Antibody edits against an archaeal Toprim domain-containing protein

The target is a Toprim domain-containing protein from Candidatus Woesearchaeota archaeon.

Target sequence: MEIEQLINNYKDFLVIVEGQKDCQCLQHLGFTHILILNKPLFAVVEEVVAQQPQKVVLLTDLDTAGKKLYRYLYKHLTRHGIPVDDTLRHFLFKETPVRQIEGLCSYLGLHKL

Starting antibody Fv, numbered sequentially along each of VH and VL: VH: EVQLVQSGAEVKKPGASVKVSCKASGYIFDEHDMYWVRQAPGQGLEWIGEIETDDGKTNFNEKFKSRATLTVDTSTSTAYLELSSLRSEDTAVYYCAREHPWAYWGQGTLVTVSS VL: DIQMTQSPSSLSASVGDRVTITCKASQNIYRSLAWFQQKPGKAPKGLIYSADRLQSGVPSRFSGSGSGTDFTLTISSLQPEDFATYYCQQIFDTPYTFGQGTKVEIK

This is the structural model for those sequences.
Amino acid sequence: MEIEQLINNYKDFLVIVEGQKDCQCLQHLGFTHILILNKPLFAVVEEVVAQQPQKVVLLTDLDTAGKKLYRYLYKHLTRHGIPVDDTLRHFLFKETPVRQIEGLCSYLGLHKL
Amino acid sequence: EVQLVQSGAEVKKPGASVKVSCKASGYIFDEHDMYWVRQAPGQGLEWIGEIETDDGKTNFNEKFKSRATLTVDTSTSTAYLELSSLRSEDTAVYYCAREHPWAYWGQGTLVTVSS
Amino acid sequence: DIQMTQSPSSLSASVGDRVTITCKASQNIYRSLAWFQQKPGKAPKGLIYSADRLQSGVPSRFSGSGSGTDFTLTISSLQPEDFATYYCQQIFDTPYTFGQGTKVEIK
């Protein structure tokens, strides 16, 4: 599956990212429902559970810190019945050198963010 | 696709140890914890314990705590269960499963303990 | 340890029947309950997590309900492939105990 088609499949779902630069990149790619991790993780989980989204796409960075954030969010969101989709994140890990979500736009040739 | 592939059947004598492997693929191994379950012939499911795949922390059912060891090798995406001081009542199929969302199970490993 | 009690231990039903299996916890486990299907010689298969959330690829005839201590798995129209043993498991606190199982047989 091409990365552009995969991105298109997910851009209308709720997406969780670490910071503002990640959010800016995803906005350029057409994502419309982006939540930035700017408060304690338990409060993020509570907010997402209250929204009752159809699913959540987790796009934390693929470094040590981002993996710890992913573990927490995946565990607690699924425990509270919120489906989590990690297909895009796993694709990035397996098929690309991208490890920081903000770098995805450079990888795709989006030079002016 | 998520897959958990376990090592083959084992036959052991009482007092021996067994080490069952569980190789994961289709996901980022150190982002999901692993737990182990056994099922004696004709019996129900019994939770053995769990391991955090990122730092190796474990929790055990007290029944197994003195004899069970859970480990991981992140370089090979493999989890291990070692059970020591085997008895005939340890004869069972041993399963690994990914803790979240509790849908992905290994195929099982039959361990037979007989003299 | 949290004890999980399933009812009934076994049942017989015909294709097309509505089947209901209950699971009771010895203490409040909120919604921290999963349901599994196991066919002879096979690993358990996840059906439902968080009491009422259907796993991907599980047919919509399966549903779960309940919270607190009382939980129900329902098969709205039993199919031939649904004969199996069903287990609940609490995932609230260690050890994560299972119910004793419910064997569903076709008449």
């Amino acid at each position: 599956m091409e990365i552009e088609q995969l991105i298109n499949n997910y851009k209308d779902f709720l997406v969780i990212v670490e910071g503002q630069k990640d959010c800016q990149c995803l906005q350029h790619l057409g994502f419309t429902h982006i939540l930035i991790l700017n408060k304690p993780l338990f409060a993020v989980v509570e907010e997402v559970v209250a929204q009752q989204p159809q699913k959540v796409v987790l796009l934390t960075d693929l470094d040590t810190a981002g993996k710890k954030l992913y573990r927490y969010l995946y565990k607690h969101l699924t425990r509270h019945g919120i489906p989590v989709d990690d297909t895009l994140r796993h694709f990035l890990f397996k098929e690309t050198p991208v490890r920081q979500i903000e770098g995805l736009c450079s990888y795709l040739g989006l030079h002016k963010l | 696709e998520v897959q958990l592939v376990q090592s083959g059947a084992e036959v052991k004598k009482p007092g021996a140890s067994v080490k069952v492997s569980c190789k994961a693929s289709g996901y980022i191994f150190d982002e999901h914890d692993m737990y182990w379950v056994r099922q004696a012939p004709g019996q129900g499911l019994e939770w053995i314990g769990e391991i955090e795949t990122d730092d190796g922390k474990t929790n055990f059912n007290e029944k197994f705590k003195s004899r069970a060891t859970l480990t991981v090798d992140t370089s090979t995406s493999t989890a291990y269960l070692e059970l020591s001081s085997l008895r005939s009542e340890d004869t069972a199929v041993y399963y690994c499963a990914r803790e979240h969302p509790w849908a992905y199970w290994g195929q099982g490993t039959l361990v037979t303990v007989s003299s | 340890d949290i004890q999980m009690t399933q009812s009934p231990s076994s049942l017989s039903a015909s294709v097309g029947d509505r089947v209901t299996i209950t699971c009771k916890a010895s203490q409040n486990i909120y919604r921290s309950l999963a349901w599994f299907q196991q066919k002879p010689g096979k690993a358990p298969k996840g059906l439902i997590y968080s009491a009422d959330r259907l796993q991907s690829g599980v047919p919509s005839r399966f549903s779960g309900s309940g919270s607190g201590t009382d939980f129900t798995l329902t098969i709205s129209s039993l199919q031939p492939e649904d004969f199996a043993t069903y287990y609940c498991q609490q995932i609230f606190d260690t050890p994560y105990t299972f119910g004793q199982g419910t064997k569903v047989e076709i008449k």

Every structure here is computed, and every gain, loss or tie is a calculated estimate rather than a measurement.

Mutant 1. Q: The reference, meaning the best design so far, is at first the starting antibody. Its VH H32, in CDR-H1, rests against Y74 on a target helix. What does VH H32Y do? A: It is predicted to strengthen binding and becomes the reference. The tyrosine lies against target Y70 and Y74 and hydrogen-bonds to Y70 and D86. Elsewhere, VH D54 gains a salt bridge to target K68, and VL Y96 a hydrogen bond to target R79. The larger ring probably covers the aromatic patch better while bringing a hydroxyl within reach of polar partners.

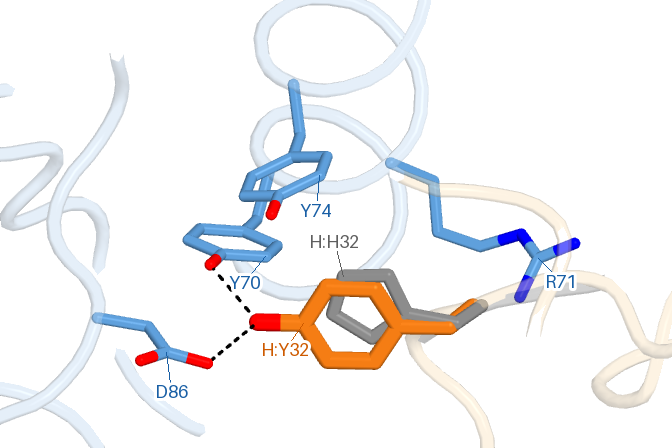
VH H32Y beside target Y70, R71, Y74 and D86, with the old side chain gray, the new one orange and target residues blue. Dashes in these pictures mark polar contacts in a single prediction; the discussion ignores those that don't recur across predictions.

Mutant 2. Q: VH A103, in CDR-H3, makes no lasting contact with the target. What follows from VH A103P? A: Binding is predicted to weaken greatly, and the edit is dropped. No reliable docked arrangement emerges, so contacts cannot explain the result. Proline restricts the backbone and removes an amide hydrogen, which may distort the base of the loop.

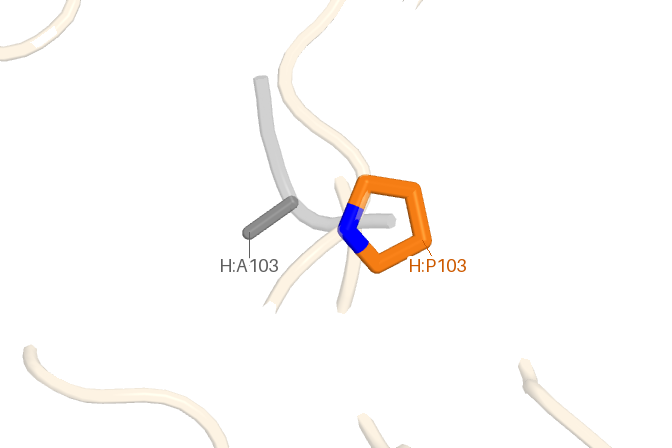
VH A103P overlaid on the reference pose, with no target residue near enough to draw.

Mutant 3. Q: VH H100, in CDR-H3, leans on target Y74, K75 and R79, while VL Q55, in CDR-L2, has no regular partner on the target. How do VH H100G and VL Q55H fare together? A: The pair is predicted to strengthen binding, and both edits carry forward. VH G100 hydrogen-bonds to target Y74 through its backbone, and VL H55 stays out of contact. Removing the ring may let the loop settle closer to the helix, although neither edit is tested alone.

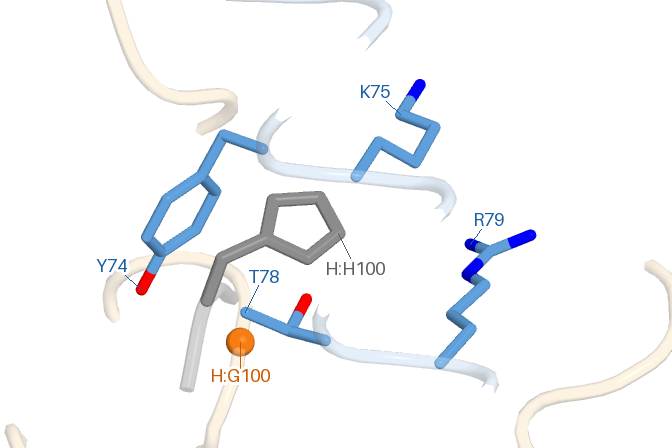
VH H100G with target Y74, K75, T78 and R79.

Mutant 4. Q: In CDR-H1, VH G26 grazes target H90, and VH Y32 lies against target Y70 and Y74 while hydrogen-bonding to Y70 and D86. What happens with VH G26M and VH Y32F? A: This mutant is predicted to weaken binding, so the reference stays. The methionine still only grazes H90, and the phenylalanine keeps the ring contacts without the hydrogen bonds. VH E99 gains contact with target K75, while VL R53 loses target P83. The missing hydroxyl is the likeliest cause, though the paired edits leave that unproven.

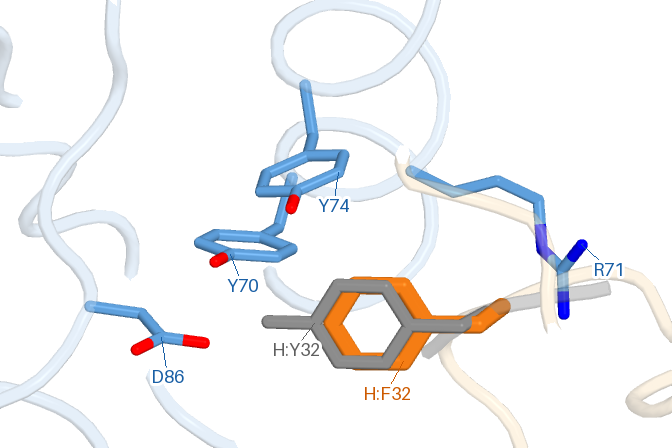
VH Y32F with target Y70, R71, Y74 and D86.

Mutant 5. Q: VH R98, in CDR-H3, hydrogen-bonds to target Y74, next to where VH Y32 engages target Y70, Y74 and D86. What comes of VH Y32F with VH R98L? A: The two are predicted to weaken binding severely, and neither is kept. The complex can no longer be modelled with confidence. Both new side chains are nonpolar, which suggests that this patch needs hydrogen-bonding groups as well as hydrophobic cover.

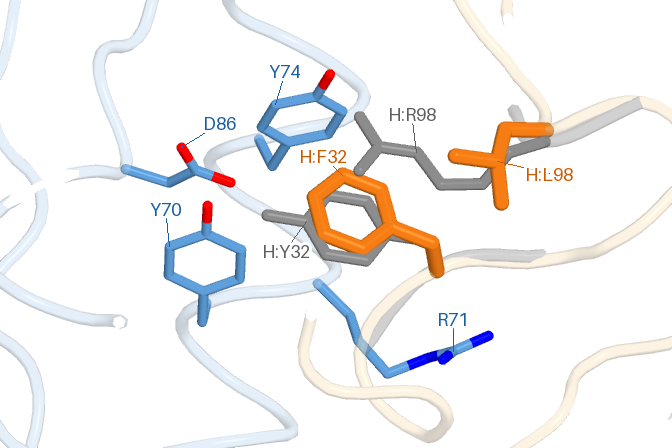
VH Y32F and VH R98L overlaid on the reference pose, with target Y70, R71, Y74 and D86.

Mutant 6. Q: VH I28, in CDR-H1, sits against target H90 and F93. VL S50, in CDR-L2, hydrogen-bonds to the target backbone at T78, R79 and G81. What is the effect of VH I28V and VL S50G? A: Predicted binding is about unchanged, and the reference stands. The valine retains only F93, and the glycine just brushes G81. VH D30 loses its backbone hydrogen bond to target R71, but VH E52 gains a salt bridge to R71 and VH P101 meets target T78. These gains may offset the losses.

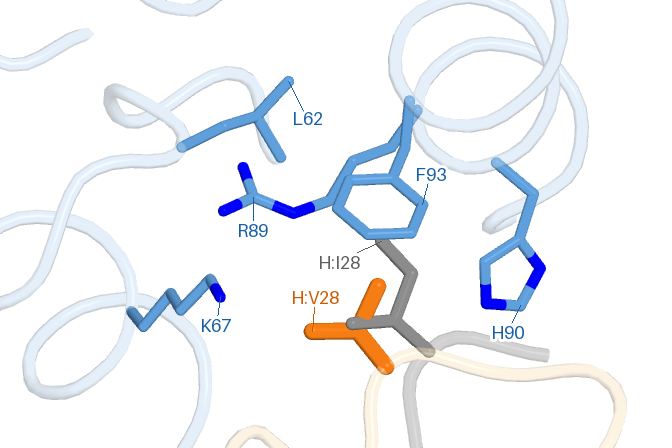
VH I28V with target L62, K67, R89, H90 and F93.

Mutant 7. Q: In CDR-H1, VH I28 touches target H90 and F93, VH D30 forms a salt bridge with target K67 and a backbone hydrogen bond to R71, and VH Y32 engages target Y70, Y74 and D86. How does the combination VH I28W, D30E and Y32D fare? A: It is predicted to weaken binding sharply and is discarded. No trustworthy pose is found. Aspartate at VH 32 removes the ring and would put a negative charge near target D86, a plausible cause, but the bulky tryptophan or longer glutamate could contribute.

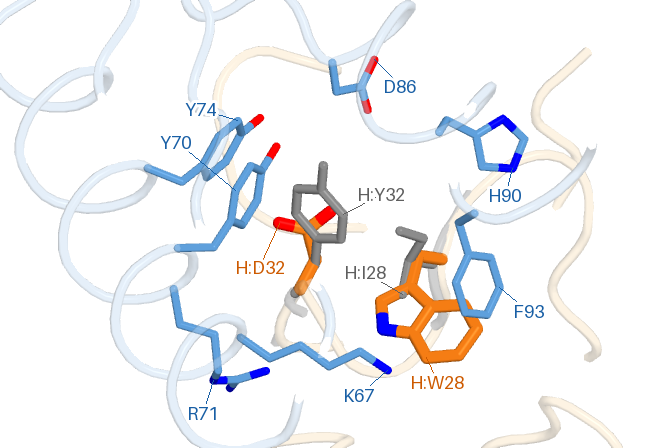
VH Y32D and VH I28W overlaid on the reference pose, with target K67, Y70, Y74, D86, H90 and F93 among the residues drawn.

Mutant 8. Q: VH D30 pairs with target K67, its CDR-H1 neighbour VH D33 pairs with target R71 and K75, and VH R98 hydrogen-bonds to target Y74. What do VH D30S, D33F and R98S do? A: Together they are predicted to weaken binding drastically, leaving the reference in place. The antibody has no dependable modelled position on the target. Stripping acidic groups from opposite a lysine- and arginine-rich helix probably costs charge complementarity, though the loss of VH R98 may matter too.

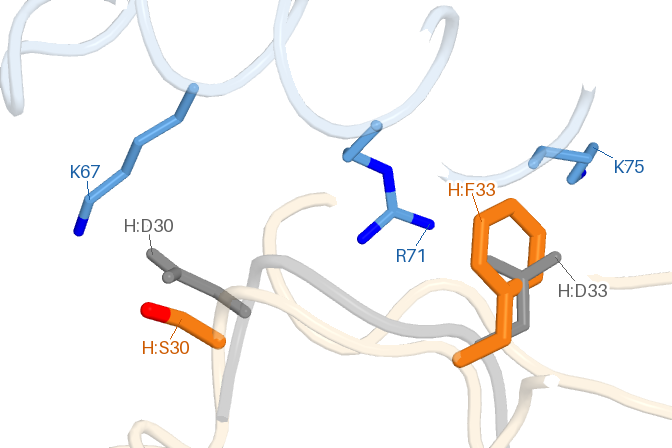
VH D33F and VH D30S overlaid on the reference pose, with target K67, R71 and K75.

Mutant 9. Q: VH G26 skims target H90, and VL F92, in CDR-L3, has no lasting target contact. What results from VH G26L and VL F92R? A: This combination is predicted to strengthen binding and becomes the reference. The leucine still only skims H90, and the arginine finds no stable partner. The contacts do not explain the gain, and neither edit can be credited alone.

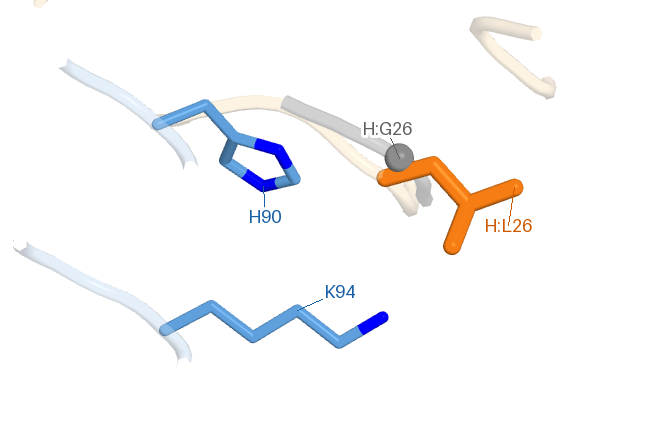
VH G26L with target H90 and K94.

Mutant 10. Q: VH I28 rests on target H90 and F93. VL R53, in CDR-L2, hydrogen-bonds to target Q52 and the backbone of G81, and VL I91, in CDR-L3, grazes target R79. What happens with VH I28D, VL R53N and VL I91Y? A: The set is predicted to strengthen binding, and all of it carries forward. The pose shifts. VH D28 keeps contact with F93 and forms a salt bridge with target K67, VL N53 lies against target P83, and VL Y91 against target T78. VH R98 trades its hydrogen bond to target Y74 for a salt bridge to D86, VH E52 pairs with target K75, and VH E99 meets Y74. Better charge matching across the shifted interface is a likely reason, but the credit belongs to the set.

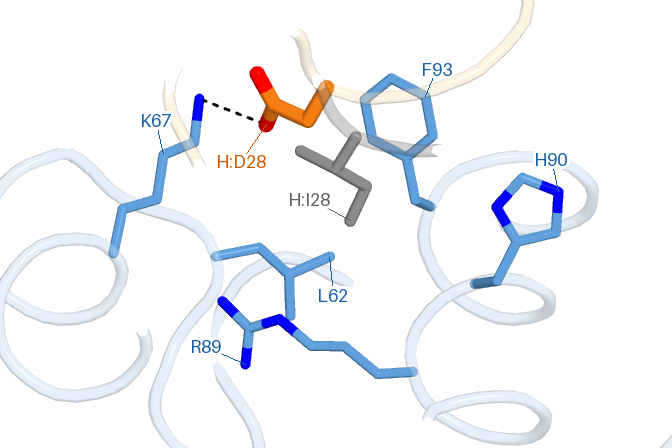
VH I28D with target L62, K67, R89, H90 and F93.

Mutant 11. Q: VH L26 brushes target H90. VH E31, in CDR-H1, lies along target K67 and Y70 and forms a salt bridge with R89. What do VH L26G and VH E31L change? A: They are predicted to leave binding much as it is, and neither is adopted. The glycine still brushes H90. VH L31 loses the salt bridge, keeps the K67 and Y70 contacts, and adds a backbone hydrogen bond to target R71. Leucine apparently substitutes well for the glutamate's carbon chain, and position 26 seems to contribute little here.

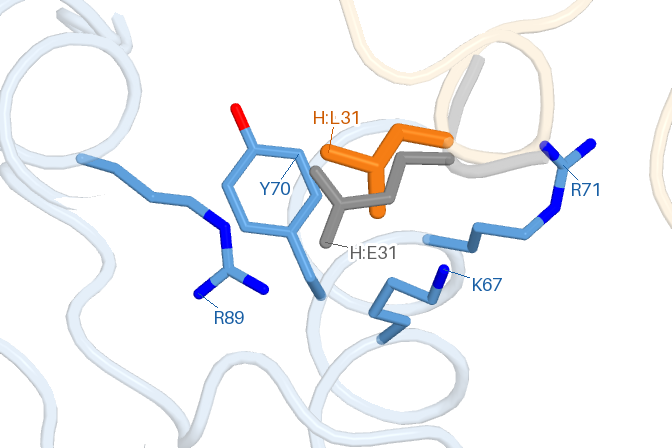
VH E31L with target K67, Y70, R71 and R89.

Mutant 12. Q: VH L26 is at the edge of target H90, VH D30 bonds to target K67 and R71, and VH E50, in CDR-H2, forms a salt bridge with target R79. How do VH L26M, D30E and E50D fare? A: Predicted binding holds roughly level, so the reference remains. VH M26 gains a backbone hydrogen bond to H90. VH E30 keeps its backbone bond to R71 but loses the K67 salt bridge, and the shorter VH D50 no longer reaches R79. Those bridges seem dispensable here, perhaps because the overall charge is preserved and VH D28 also serves K67.

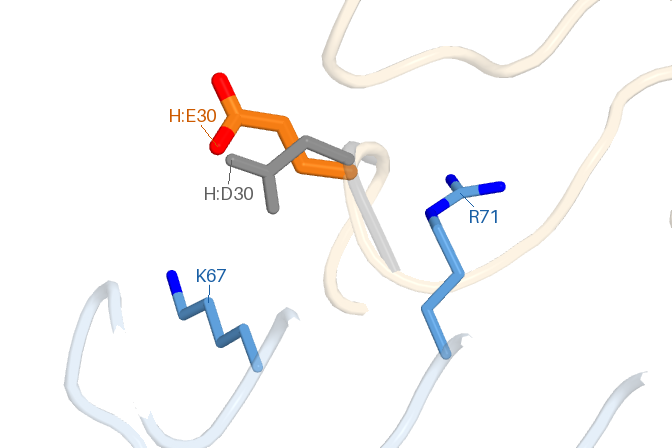
VH D30E with target K67 and R71.

Mutant 13. Q: VL S50 now touches target P83, and VL Y91 rests on target T78. What follows from VL S50I and VL Y91R? A: These edits are predicted to weaken binding and are set aside. The isoleucine spreads over target T78, G81, I82 and P83, while the arginine only grazes target R79. VH E31 gains packing against target R89, and VH P101 against target Y74 and V84. However, VH Y32 loses its hydrogen bond to target Y70 and its contact with Y74, and VH T53 loses its hydrogen bond to target R71. Extra bulk at VL 50, or a positive charge near R79, may unseat CDR-H1 and CDR-H2.

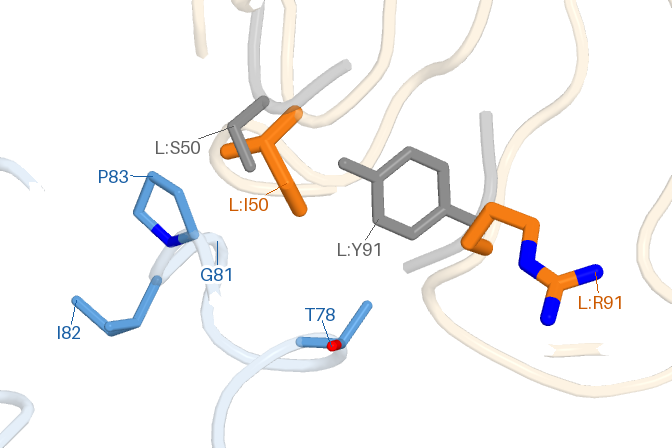
VL S50I and VL Y91R with target T78, G81, I82 and P83.

Mutant 14. Q: VH E31 contacts target K67, Y70 and R89, whereas VH D55, in CDR-H2, has no consistent target partner. What comes of VH E31L with VH D55E? A: Little change in binding is predicted, and the reference is retained. The leucine stays against K67 and Y70 without the R89 salt bridge, while the longer VH E55 forms one with target K68. Either the effects cancel or both are small.

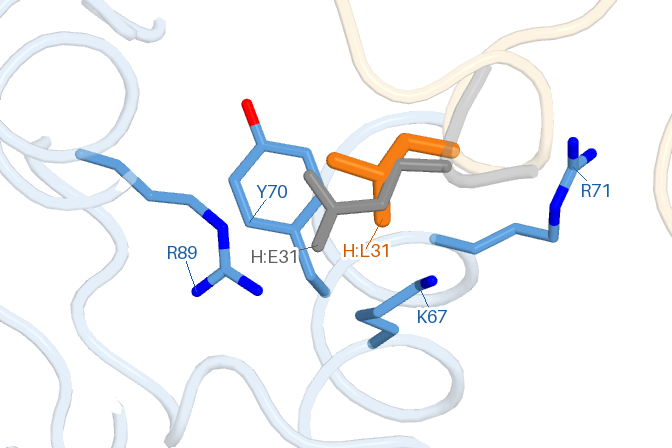
VH E31L with target K67, Y70, R71 and R89.

Mutant 15. Q: VH E31 lies against target K67 and Y70 and pairs with R89. What does VH E31L do alone? A: It is predicted to be about neutral for binding and is not kept. The leucine preserves the K67 and Y70 contacts and makes a backbone hydrogen bond to target R71, while VH P101 loses touch with target T78. With the edit isolated, the R89 salt bridge looks replaceable, and packing may be this position's main job.

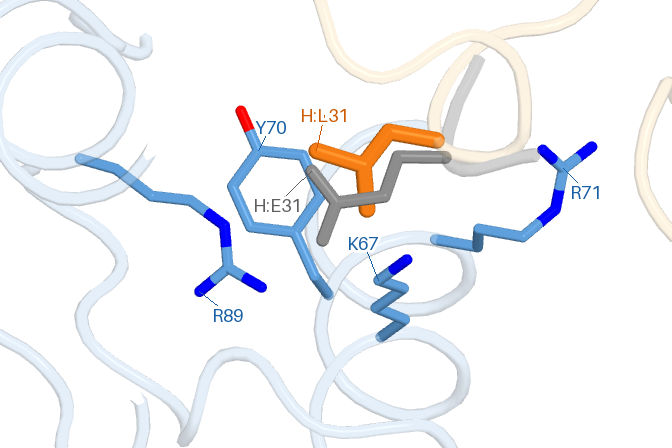
VH E31L with target K67, Y70, R71 and R89.

Mutant 16. Q: VH D55 makes no lasting contact with the target. What does VH D55E do alone? A: Predicted binding again scarcely moves, and the reference stays. The glutamate reaches target K68, and VH P101 loses its contact with target T78. A salt bridge between flexible side chains at the rim may gain little over their interactions with water. Mutant 14 therefore seems to combine two near-neutral edits.

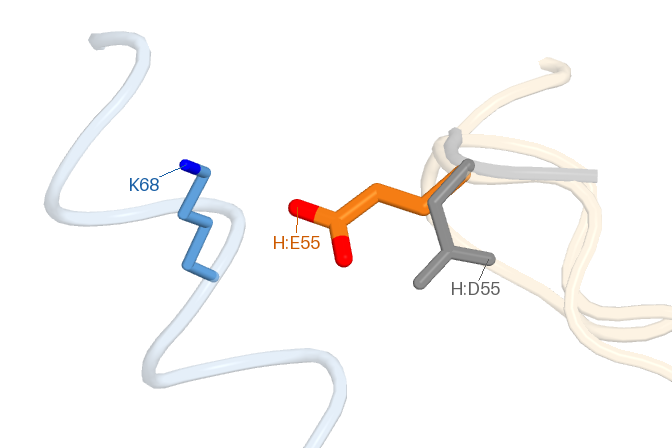
VH D55E with target K68.

Mutant 17. Q: VH E99, in CDR-H3, lies against target Y74. VL S32, in CDR-L1, hydrogen-bonds to the target backbone at T78, R79 and G81, where a helix ends. What happens with VH E99M and VL S32D? A: The pair is predicted to weaken binding greatly and is dropped. The methionine contacts target K75 instead, and the aspartate only skims R79. VL Y91 gains packing and a backbone hydrogen bond with R79, but VH E52 loses its salt bridge to K75, VH P101 leaves T78, and VL S50 leaves target P83. Serine can donate a hydrogen bond to the carbonyls exposed at a helix end, whereas aspartate would be repelled by them. That may explain the drop, although removing the VH E99 charge could also contribute.

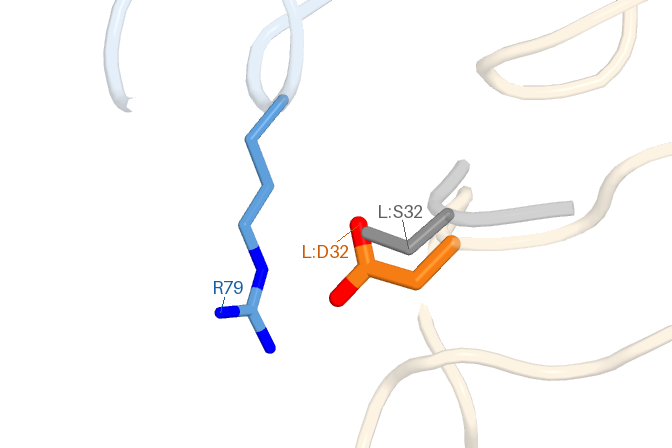
VL S32D beside target R79, with the reference antibody overlaid on the mutant's pose.

The best design overall is mutant 10, which is predicted to bind far more strongly than the starting antibody and has a confidently modelled interface. It carries VH G26L, I28D, H32Y and H100G, with VL R53N, Q55H, I91Y and F92R.

Final sequence: VH: EVQLVQSGAEVKKPGASVKVSCKASLYDFDEYDMYWVRQAPGQGLEWIGEIETDDGKTNFNEKFKSRATLTVDTSTSTAYLELSSLRSEDTAVYYCAREGPWAYWGQGTLVTVSS VL: DIQMTQSPSSLSASVGDRVTITCKASQNIYRSLAWFQQKPGKAPKGLIYSADNLHSGVPSRFSGSGSGTDFTLTISSLQPEDFATYYCQQYRDTPYTFGQGTKVEIK

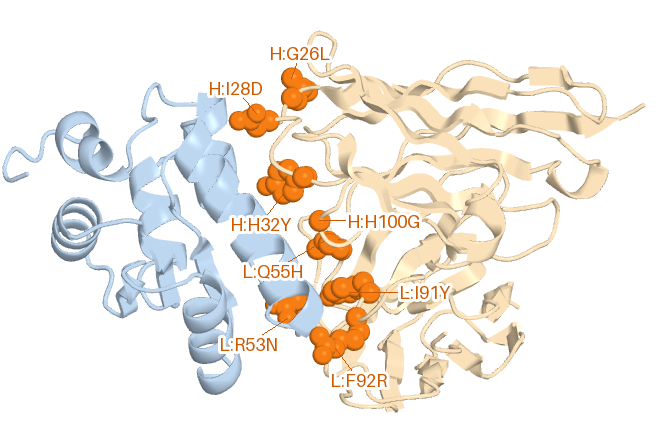
The whole final complex, with the target pale blue, the antibody pale orange and side chains that differ from the start as orange spheres.

What does this target want from a binder? The predictions favor a tyrosine at VH 32, whose ring covers target Y70 and Y74 and whose hydroxyl reaches Y70 and D86. This is the only improvement traced to a single edit. Beside it, they favor keeping VH R98 as a partner for target D86. They also favor an acidic surface facing target K67, R71 and K75, supplied by VH D28, D30, D33, E52 and D54, although some individual salt bridges can be lost.

Toward the end of that target helix, the preferred design has glycine at VH 100, a small hydrogen-bond donor at VL 32, tyrosine at VL 91 against target T78, and modest side chains at VL 50 and VL 53 beside target P83. The evidence for these comes from combined edits. VH 26, 31 and 55 tolerate the alternatives tried on the final design, with no predicted gain.

The predictions argue against proline at VH 103. They also disfavor combinations that remove the VH 32 hydroxyl, replace VH R98 or D33, pair a bulky VL 50 with arginine at VL 91, or put an acid at VL 32 while removing the one at VH 99. Added contacts at the rim appear to be worth less than keeping the central tyrosine and its charged neighbours in place.